# Nanobody mutants against an Elusimicrobiota acylphosphatase

Target, an acylphosphatase from an Elusimicrobiota bacterium (possibly one domain of the protein): MGETLICVRIIVKGRVQGIGYRWFVQEIAQQENICGYVKNNIDGSVEIVAESYQKTNIDRFIQRIKTEHDYAIIKDIEVQPLPPKNYKNFKILF

Starting binder, a nanobody (VHH): QVQLVESGGRLVQTGGSLRLSCAASGDTFSLKAMGWFRQAPGKEREFVAAIRLSSGTPYYADSVAGRFTISRDNAKNTVALQMNSLKPEDTAIYYCAASLKRYLSGRSAYWGQGTQVTVSS

A model of the two together, with the target as the first chain:
Amino acid sequence: MGETLICVRIIVKGRVQGIGYRWFVQEIAQQENICGYVKNNIDGSVEIVAESYQKTNIDRFIQRIKTEHDYAIIKDIEVQPLPPKNYKNFKILF
Amino acid sequence: QVQLVESGGRLVQTGGSLRLSCAASGDTFSLKAMGWFRQAPGKEREFVAAIRLSSGTPYYADSVAGRFTISRDNAKNTVALQMNSLKPEDTAIYYCAASLKRYLSGRSAYWGQGTQVTVSS
């Protein structure tokens, strides 16, 4: 029970909107047991909050969202730590 | 192997409606998602809608949400895209896609040959 909940904000820049990317991110999050959310920002980027007790799950999640969508062109990914919020699922926000 | 055949594309007027269909054949038992992409002249292929075959949960691109409805008939291995309130910017070749994963990706998706939709002023 001493595990630490890890939460990060991920900003994905590039051609990442209008291509089913948020649905794809949600599916990868479910497979990697990530809680949090994904949304489209007005500036064209995609914002993701990813939370897990397992850092390795977060690392795999980030790698998969960078590489597995063949229509996305990812120019930059920014990852910043966040305080944990104890999300219970992974949602697409509008 | 899975084969996808689209049908239903035609010329319609702005504000009109159109229903596309996609029939899957072959080794369809393992398909988990089906859906639609489109490609307008001079533009890259873009996601339109998808449905998770196990649950029927639909997902839509923001540009078509509220106007298009995707549905499935697993007994016939088909999905349909009901397109309402059509606009000239909906003009494109519409491609059916299917996947062994719960999401659509070009690396894991099967593709049809496409059906043309043209929306006139």
């Amino acid at each position: 029970m001493g595990e630490t909940l890890i939460c990060v904000r991920i900003i994905v820049k590039g051609r990442v909107q209008g291509i089913g990317y948020r649905w794809f991110v949600q599916e990868i999050a479910q497979q990697e047991n990530i809680c949090g959310y994904v949304k489209n920002n007005i500036d064209g980027s995609v914002e993701i909050v990813a939370e897990s007790y397992q850092k390795t799950n977060i690392d795999r999640f980030i790698q998969r969202i960078k590489t597995e969508h063949d229509y996305a062109i990812i120019k930059d990914i920014e990852v910043q730590p966040l305080p944990p919020k104890n999300y219970k699922n992974f949602k697409i926000l509008f | 192997q899975v084969q996808l055949v689209e049908s239903g594309g035609r010329l319609v007027q702005t504000g009109g409606s159109l229903r596309l269909s996609c029939a899957a054949s072959g080794d369809t038992f393992s398909l988990k998602a089906m859906g639609w992409f489109r490609q307008a002249p001079g533009k890259e292929r873009e996601f339109v809608a998808a449905i998770r075959l196990s649950s029927g949960t639909p997902y839509y691109a923001d540009s078509v949400a509220g106007r298009f409805t995707i549905s499935r008939d697993n007994a016939k291995n088909t999905v349909a895209l009901q397109m309402n309130s059509l606009k000239p910017e909906d003009t494109a070749i519409y491609y059916c896609a299917a996947s062994l994963k719960r999401y659509l990706s070009g690396r894991s998706a099967y593709w049809g040959q496409g059906t043309q939709v043209t929306v006139s002023s």

The site combines the target's helical residues R22, W23, F24, Q26, E27, I28 and E68, strand residues R15, N40 and I92, and loop residues G18 to G20, H69 to Y71 and F94. Nanobody numbering is sequential, not by an antibody scheme. Structures and outcomes alike are computed from predicted interfaces, not measured.

At the start, the binder's A33, A50, Y59 and L104 lie against target W23, while its R52, R102 and Y103 meet target E27. In the framework, binder E44 and D62 form salt bridges with target R15 and R22, and F47 lies along the target's G18 to G20 loop. Each mutant is built on and compared with the incumbent, the best design so far.

## 1. R52N/G106D

R52N/G106D is predicted to weaken binding. Binder R52, in CDR2, forms a salt bridge with target E27 that a short, neutral asparagine cannot reproduce. G106, in CDR3, just grazes target D70, so aspartate may bring like charges together. The mutant has no reliable pose, leaving both explanations as inferences. The starting design remains the incumbent.

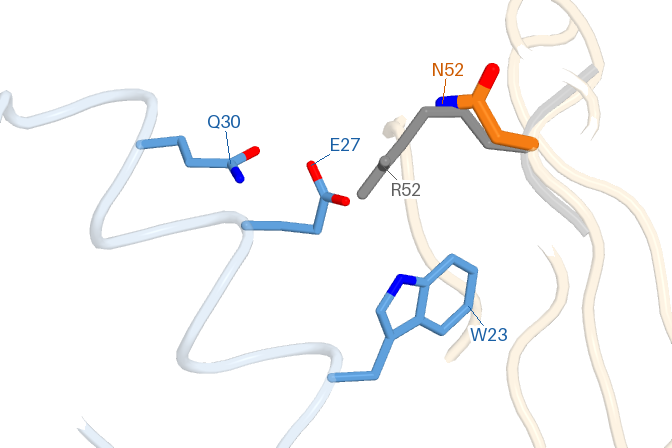
R52N, overlaid on the incumbent's pose near target W23, E27 and Q30, with the old side chain gray, the new one orange and target residues blue. The close-ups each come from a single predicted structure, whose polar contacts are dashed; the description keeps to bonds found in a majority of the models.

## 2. F29S/Y59F/R107K

With F29S/Y59F/R107K, the modelled interaction gets stronger. Binder Y59, in CDR2, hydrogen-bonds to target W23 and Q26 and packs against W23 and I92. F59 gives up the hydrogen bonds but adds contact with R22 and F94, suggesting that this largely hydrophobic patch suits a plain aromatic ring.

In CDR3, R107 only brushes target D70, whereas K107 rests against it and makes a backbone hydrogen bond. CDR1 position 29 has no lasting target contact as either residue. The gain cannot be assigned to one replacement, and all three carry forward in the new incumbent.

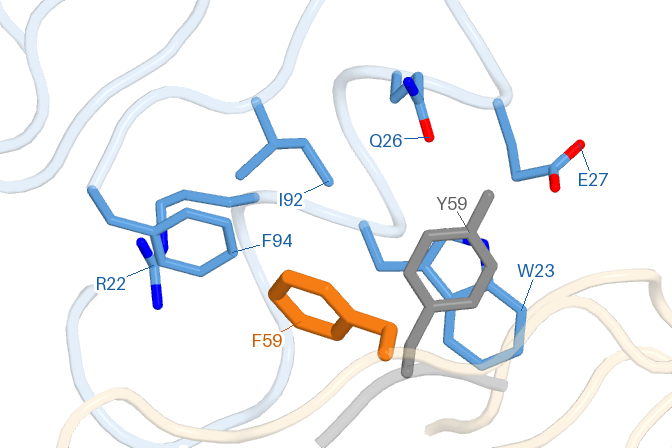
Y59F among target R22, W23, Q26, E27, I92 and F94.

## 3. R52Q/F59I/R102N

R52Q/F59I/R102N is predicted to weaken binding greatly. Binder R52 and CDR3's R102 both form salt bridges with target E27, and neutral amides remove those charges. Isoleucine stays hydrophobic at 59 but lacks the flat face that phenylalanine offers target W23 and F94. Any of these losses could matter, and no dependable pose emerges. The incumbent stays.

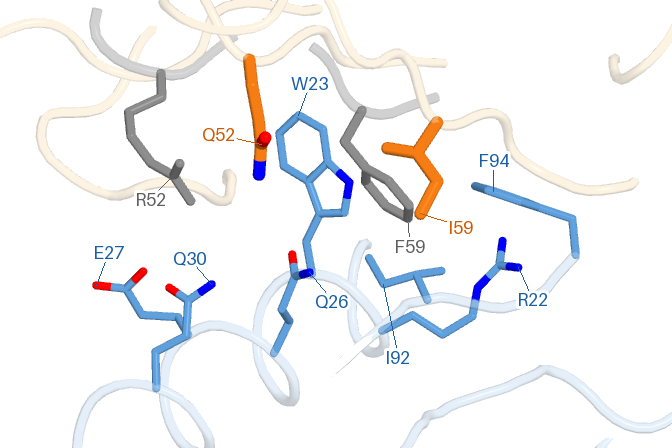
F59I and R52Q with target R22, W23, Q26, E27, Q30, I92 and F94.

## 4. A33H/L104I

The modelled interaction gets much weaker with A33H/L104I. Binder A33, in CDR1, sits against target W23, where a histidine ring may not fit in the space of a methyl group. CDR3's L104 only skims target W23 and H69 in the incumbent, though a beta-branched isoleucine could alter the loop's shape. The mutant's placement is too uncertain to confirm either idea, and it is dropped.

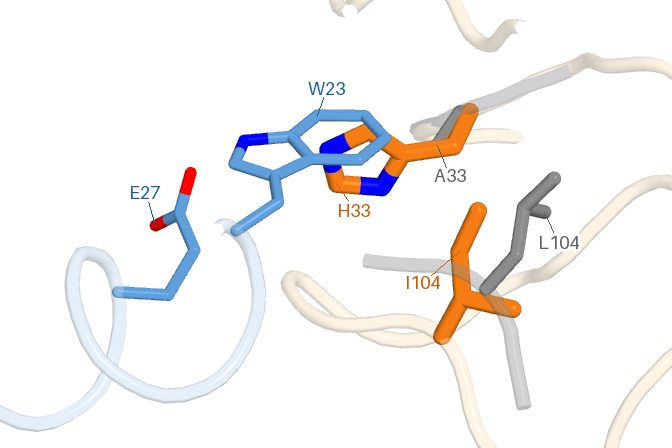
L104I and A33H, overlaid on the incumbent's pose beside target W23 and E27.

## 5. F59L/R102F/G106L

For F59L/R102F/G106L, the prediction is far weaker binding, with no trustworthy pose. Leucine removes the binder's ring from the patch around target I92 and F94, and phenylalanine at 102 offers target E27 no charge. Binder G106 makes a backbone hydrogen bond to target D70 in this incumbent, and a bulky side chain might disturb that close approach. None of the replacements is kept.

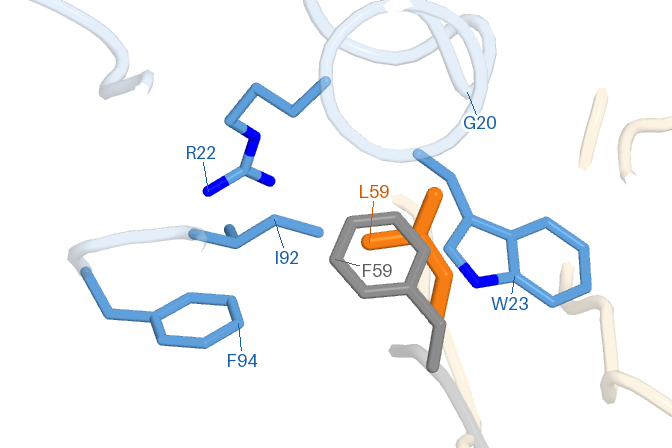
F59L near target G20, R22, W23, I92 and F94.

## 6. R102D/Y103V

R102D/Y103V makes the modelled interaction much weaker. Aspartate reverses the charge of binder R102, probably turning attraction to target E27 into repulsion. Its CDR3 neighbor Y103 packs against target F24 and E27, a surface that the shorter valine may not reach. The mutant cannot be placed with confidence, and the incumbent holds.

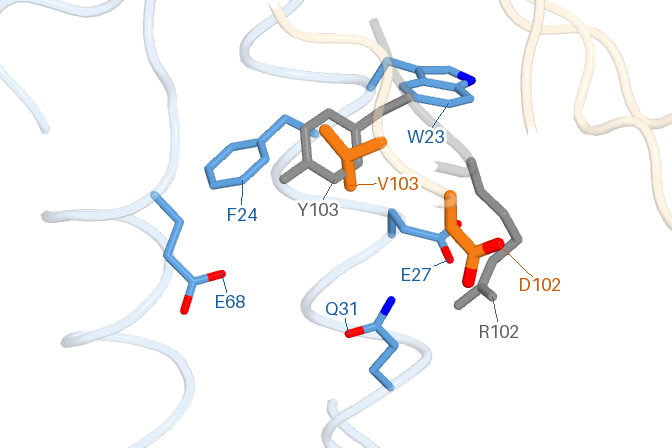
Y103V and R102D with target W23, F24, E27, Q31 and E68.

## 7. A50Y/F59N/Y103R

A large drop in binding strength is predicted for A50Y/F59N/Y103R. Binder A50, in CDR2, touches target W23, so tyrosine may crowd the tryptophan. Asparagine at 59 and arginine at 103 put polar groups where rings lie against target F94 and F24, respectively. Without a reliable pose, crowding and lost packing remain only plausible causes. The mutant is set aside.

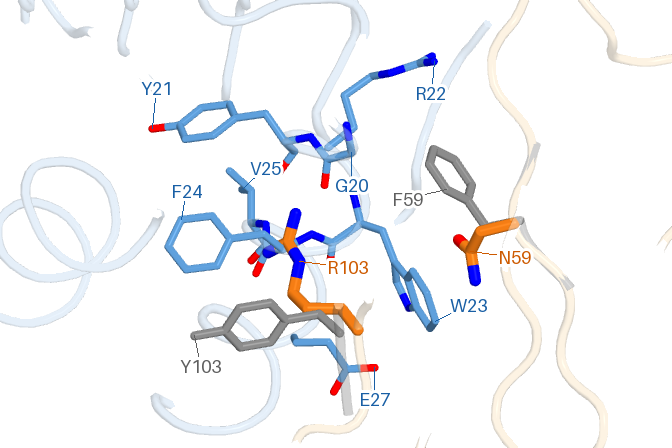
F59N and Y103R, overlaid on the incumbent's pose near target G20 to V25 and E27.

## 8. F59H/L104T

F59H/L104T is expected to weaken binding sharply. Histidine keeps a ring at binder position 59, but a smaller, more polar one that may suit target W23, I92 and F94 poorly. Threonine shortens L104, whose faint contacts with target W23 and H69 explain little. The pose is uncertain, and the incumbent is unchanged.

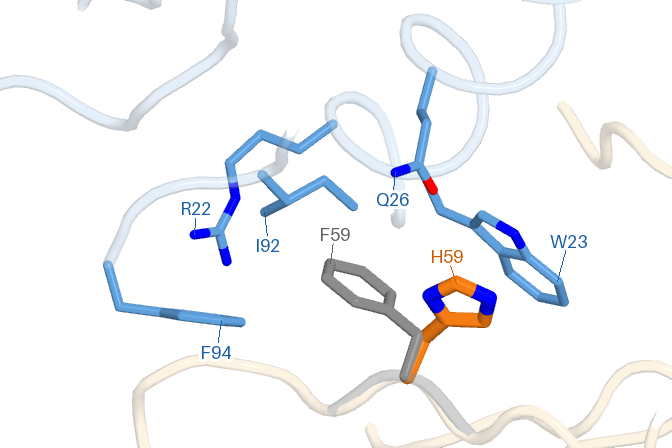
F59H, overlaid on the incumbent's pose among target R22, W23, Q26, I92 and F94.

## 9. R52H/F59L/Y103W

With R52H/F59L/Y103W, the modelled interaction gets far weaker. Histidine is shorter than arginine and mostly neutral, making it an unlikely substitute in binder R52's salt bridge with target E27. Leucine again removes the ring at 59, and tryptophan may be too broad for Y103's place against target F24. No convincing pose separates these possibilities, and nothing carries forward.

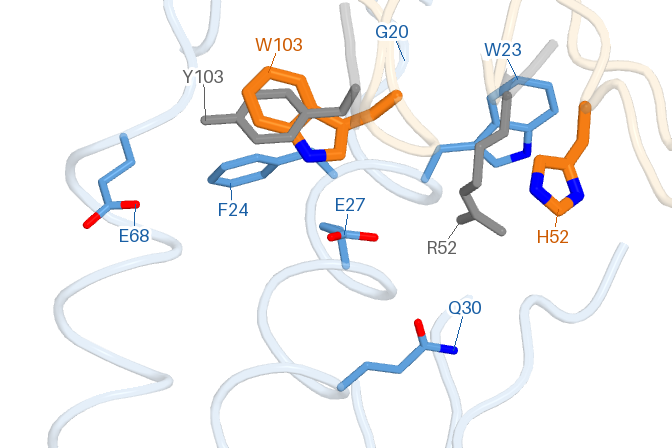
Y103W and R52H with target G20, W23, F24, E27, Q30 and E68.

## 10. I51W/Y103D/G106F

I51W/Y103D/G106F is predicted to weaken binding substantially and yields no settled pose. Aspartate at binder position 103 exchanges ring packing on target F24 for a negative charge near E27. Phenylalanine at 106 adds bulk where the binder's backbone meets target D70. CDR2's I51 hardly reaches target W23, so any effect of tryptophan there may come through the nanobody's own packing. The incumbent stands.

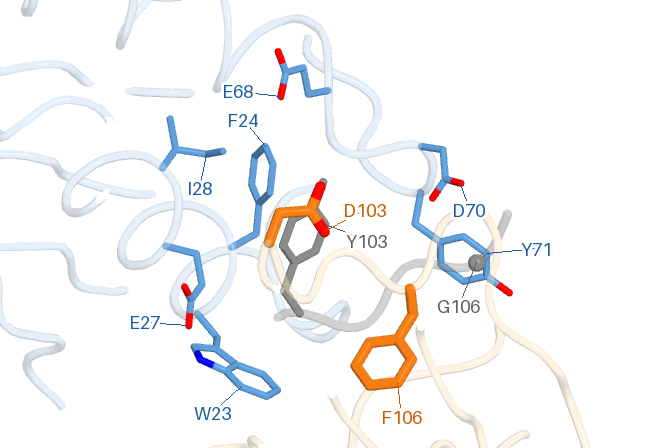
Y103D and G106F, overlaid on the incumbent's pose near target W23, F24, E27, I28, E68, D70 and Y71.

## 11. Y103E/L104E/G106F

Much weaker binding is also predicted for Y103E/L104E/G106F. The binder's CDR3 loses the ring that meets target F24 and gains glutamates facing a region already acidic from target E27, E68 and D70. Repulsion is a reasonable inference, as is crowding by F106 near D70, but the mutant's position is unresolved. It is discarded.

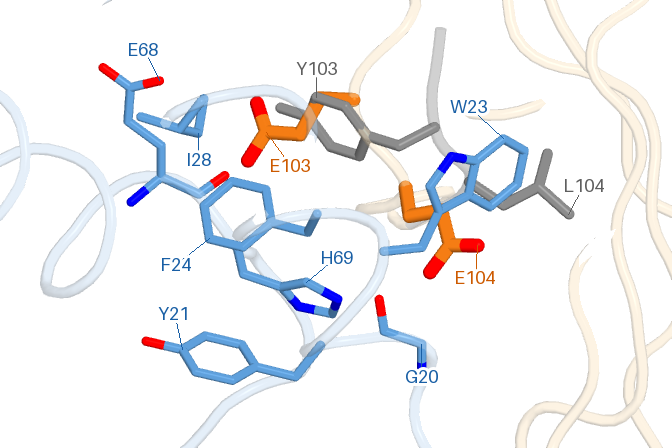
Y103E and L104E, overlaid on the incumbent's pose near target G20, Y21, W23, F24, I28, E68 and H69.

## 12. R52A/R102M

The modelled interaction becomes much weaker under R52A/R102M, and no reliable pose is found. Only the binder arginines paired with target E27 change: alanine removes reach and charge, while methionine keeps much of the reach without the charge. This is the most direct evidence that the pair matters, though it does not divide the effect between them. The incumbent keeps both.

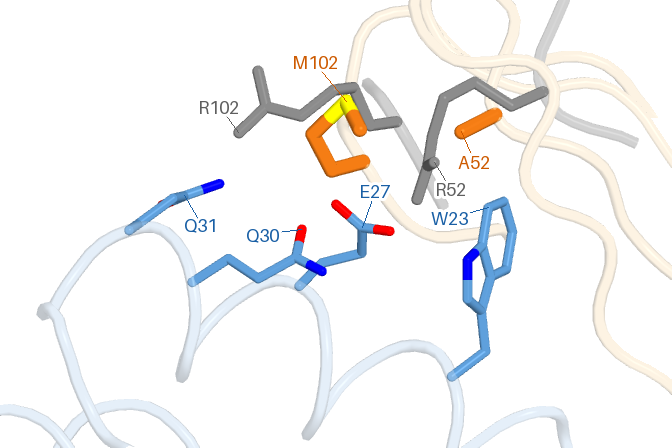
R102M and R52A with target W23, E27, Q30 and Q31.

## 13. L104Y/G106W

L104Y/G106W is predicted to weaken binding. Large rings replace binder L104, which lightly touches target W23 and H69, and G106, whose backbone bonds to target D70. CDR3 may need to rearrange to hold them, although the pose is too doubtful to show this. Neither replacement is retained.

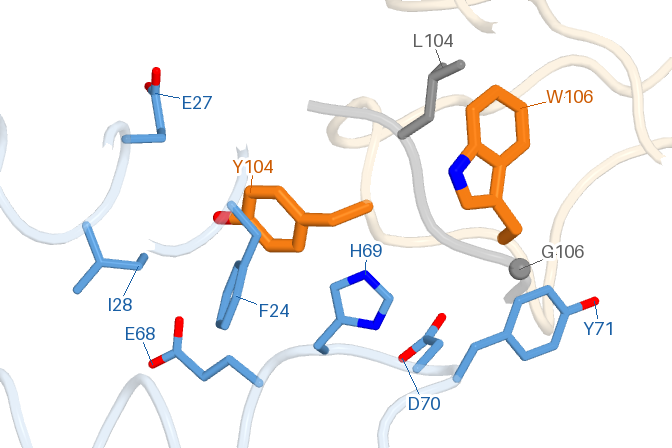
L104Y and G106W with target F24, E27, I28 and E68 to Y71.

## 14. T57G/Y103F

With T57G/Y103F, the modelled interaction gets much stronger. Binder F103 keeps tyrosine's packing against target F24 and E27 and also reaches W23. Losing the hydroxyl may let the ring settle more closely against the target's aromatic pair. Nearby, binder S105 gains contact with target H69.

CDR2 position 57 makes no persistent target contact before or after, but glycine could change the loop's flexibility, so F103 cannot take sole credit. Both replacements enter the new incumbent.

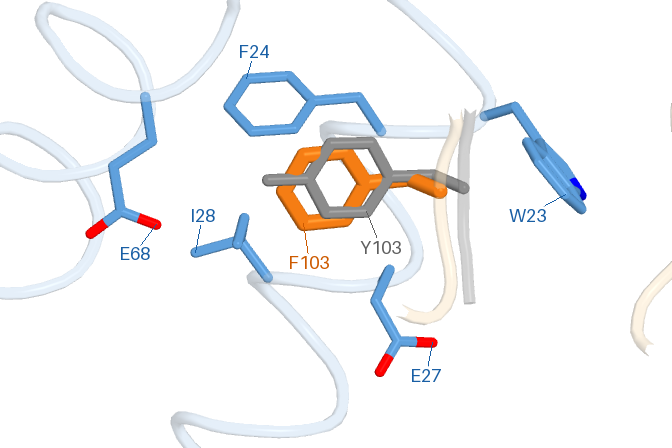
Y103F among target W23, F24, E27, I28 and E68.

## 15. I51E/F59N

I51E/F59N is predicted to weaken binding greatly. Binder F59 spans target R22, W23, I92 and F94, but N59 retains only W23, consistent with a small amide leaving the patch uncovered. Position 51 grazes target W23 as either residue, though glutamate could also unsettle the nanobody's own packing. The incumbent from mutant 14 stays.

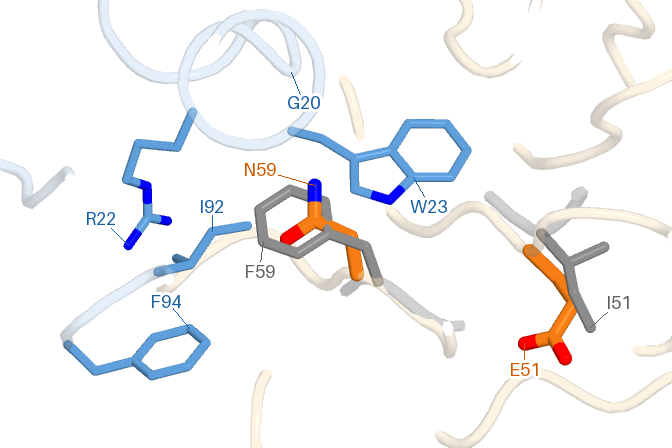
F59N and I51E with target G20, R22, W23, I92 and F94.

## 16. I51Y/F59W

For I51Y/F59W, the modelled interaction gets far weaker. Tryptophan keeps binder position 59 aromatic but may be too large for the space among target R22, W23, I92 and F94. Tyrosine adds bulk at 51, where the marginal contact with target W23 offers no clear explanation. The mutant lacks a credible pose and is not adopted.

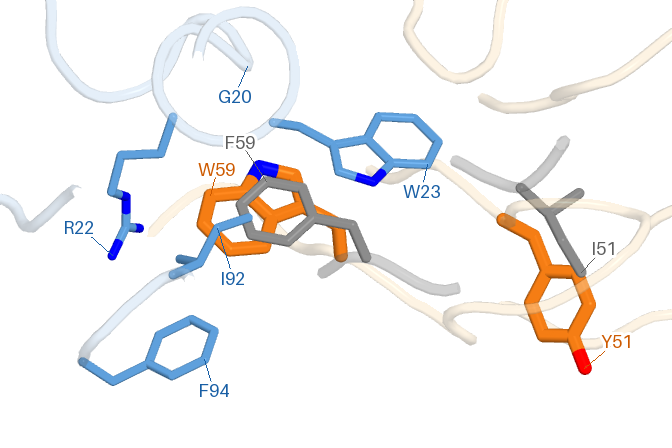
F59W and I51Y with target G20, R22, W23, I92 and F94.

## 17. R52N/F59Y

R52N/F59Y is predicted to weaken binding markedly, leaving the pose uncertain. In this incumbent, binder R52 packs against target W23 and E27 besides forming its salt bridge, so asparagine stands to lose both roles. F59Y restores the hydroxyl beside the target's hydrophobic patch. The starting design accommodates that tyrosine, which makes R52N the likelier cause, but the two are not isolated. The incumbent stays.

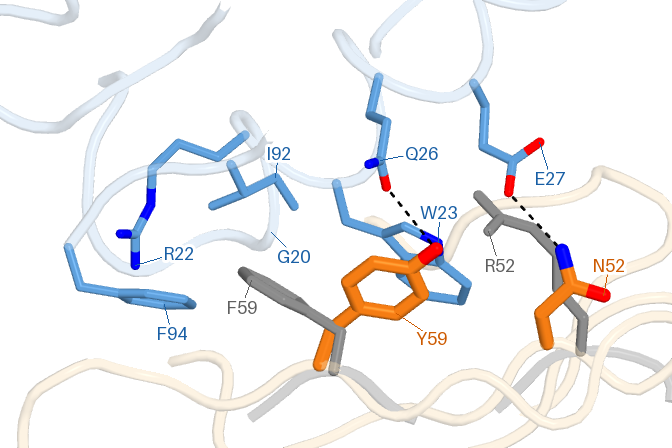
F59Y and R52N with target G20, R22, W23, Q26, E27, I92 and F94.

## The best design and what the target wants

Mutant 14 is the best overall, carrying F29S/T57G/Y59F/Y103F/R107K. It is predicted to bind much more strongly than the starting design, with moderate confidence in the modelled interface.

Final sequence: QVQLVESGGRLVQTGGSLRLSCAASGDTSSLKAMGWFRQAPGKEREFVAAIRLSSGGPFYADSVAGRFTISRDNAKNTVALQMNSLKPEDTAIYYCAASLKRFLSGKSAYWGQGTQVTVSS

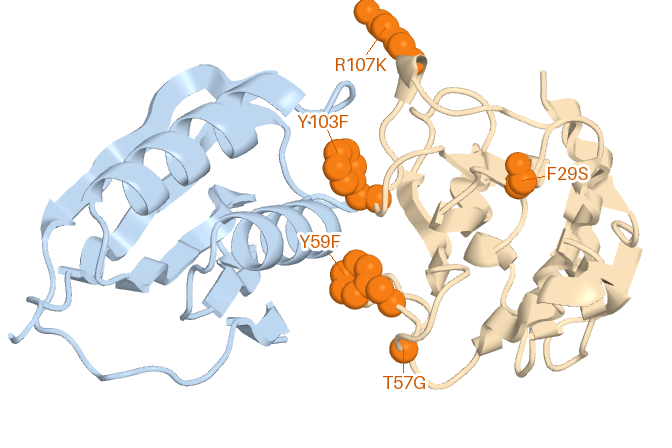
The whole final complex, with the target pale blue, the binder pale orange and side chains that differ from the start as orange spheres.

The predictions favor a binder built around target W23, with phenylalanine at 59 extending to target R22, I92 and F94, and phenylalanine at 103 extending to F24 and E27. Small alanines at binder positions 33 and 50 appear to leave room for the tryptophan. Arginines at 52 and 102 supply the reach and positive charge that suit target E27.

Along the target's H69 to Y71 loop, binder S105 packs against H69, K107 and S108 make backbone hydrogen bonds to D70, and framework F37 and W111 meet Y71. The framework also pairs E44 with target R15 and D62 with R22, and lays F47 along G18 to G20 with a backbone hydrogen bond. These framework residues are never varied, so their role rests on the model's contacts alone.

The predictions disfavor mutants that remove either arginine, put acids into CDR3, enlarge positions 33, 50 or 106, replace I51 or L104, or move 59 and 103 to aliphatic, polar or larger side chains. Because every mutant combines replacements, these are patterns across designs rather than separate effects. Overall, the models favor plain phenyl rings on the target's hydrophobic patches, space for W23 and positive charge at E27.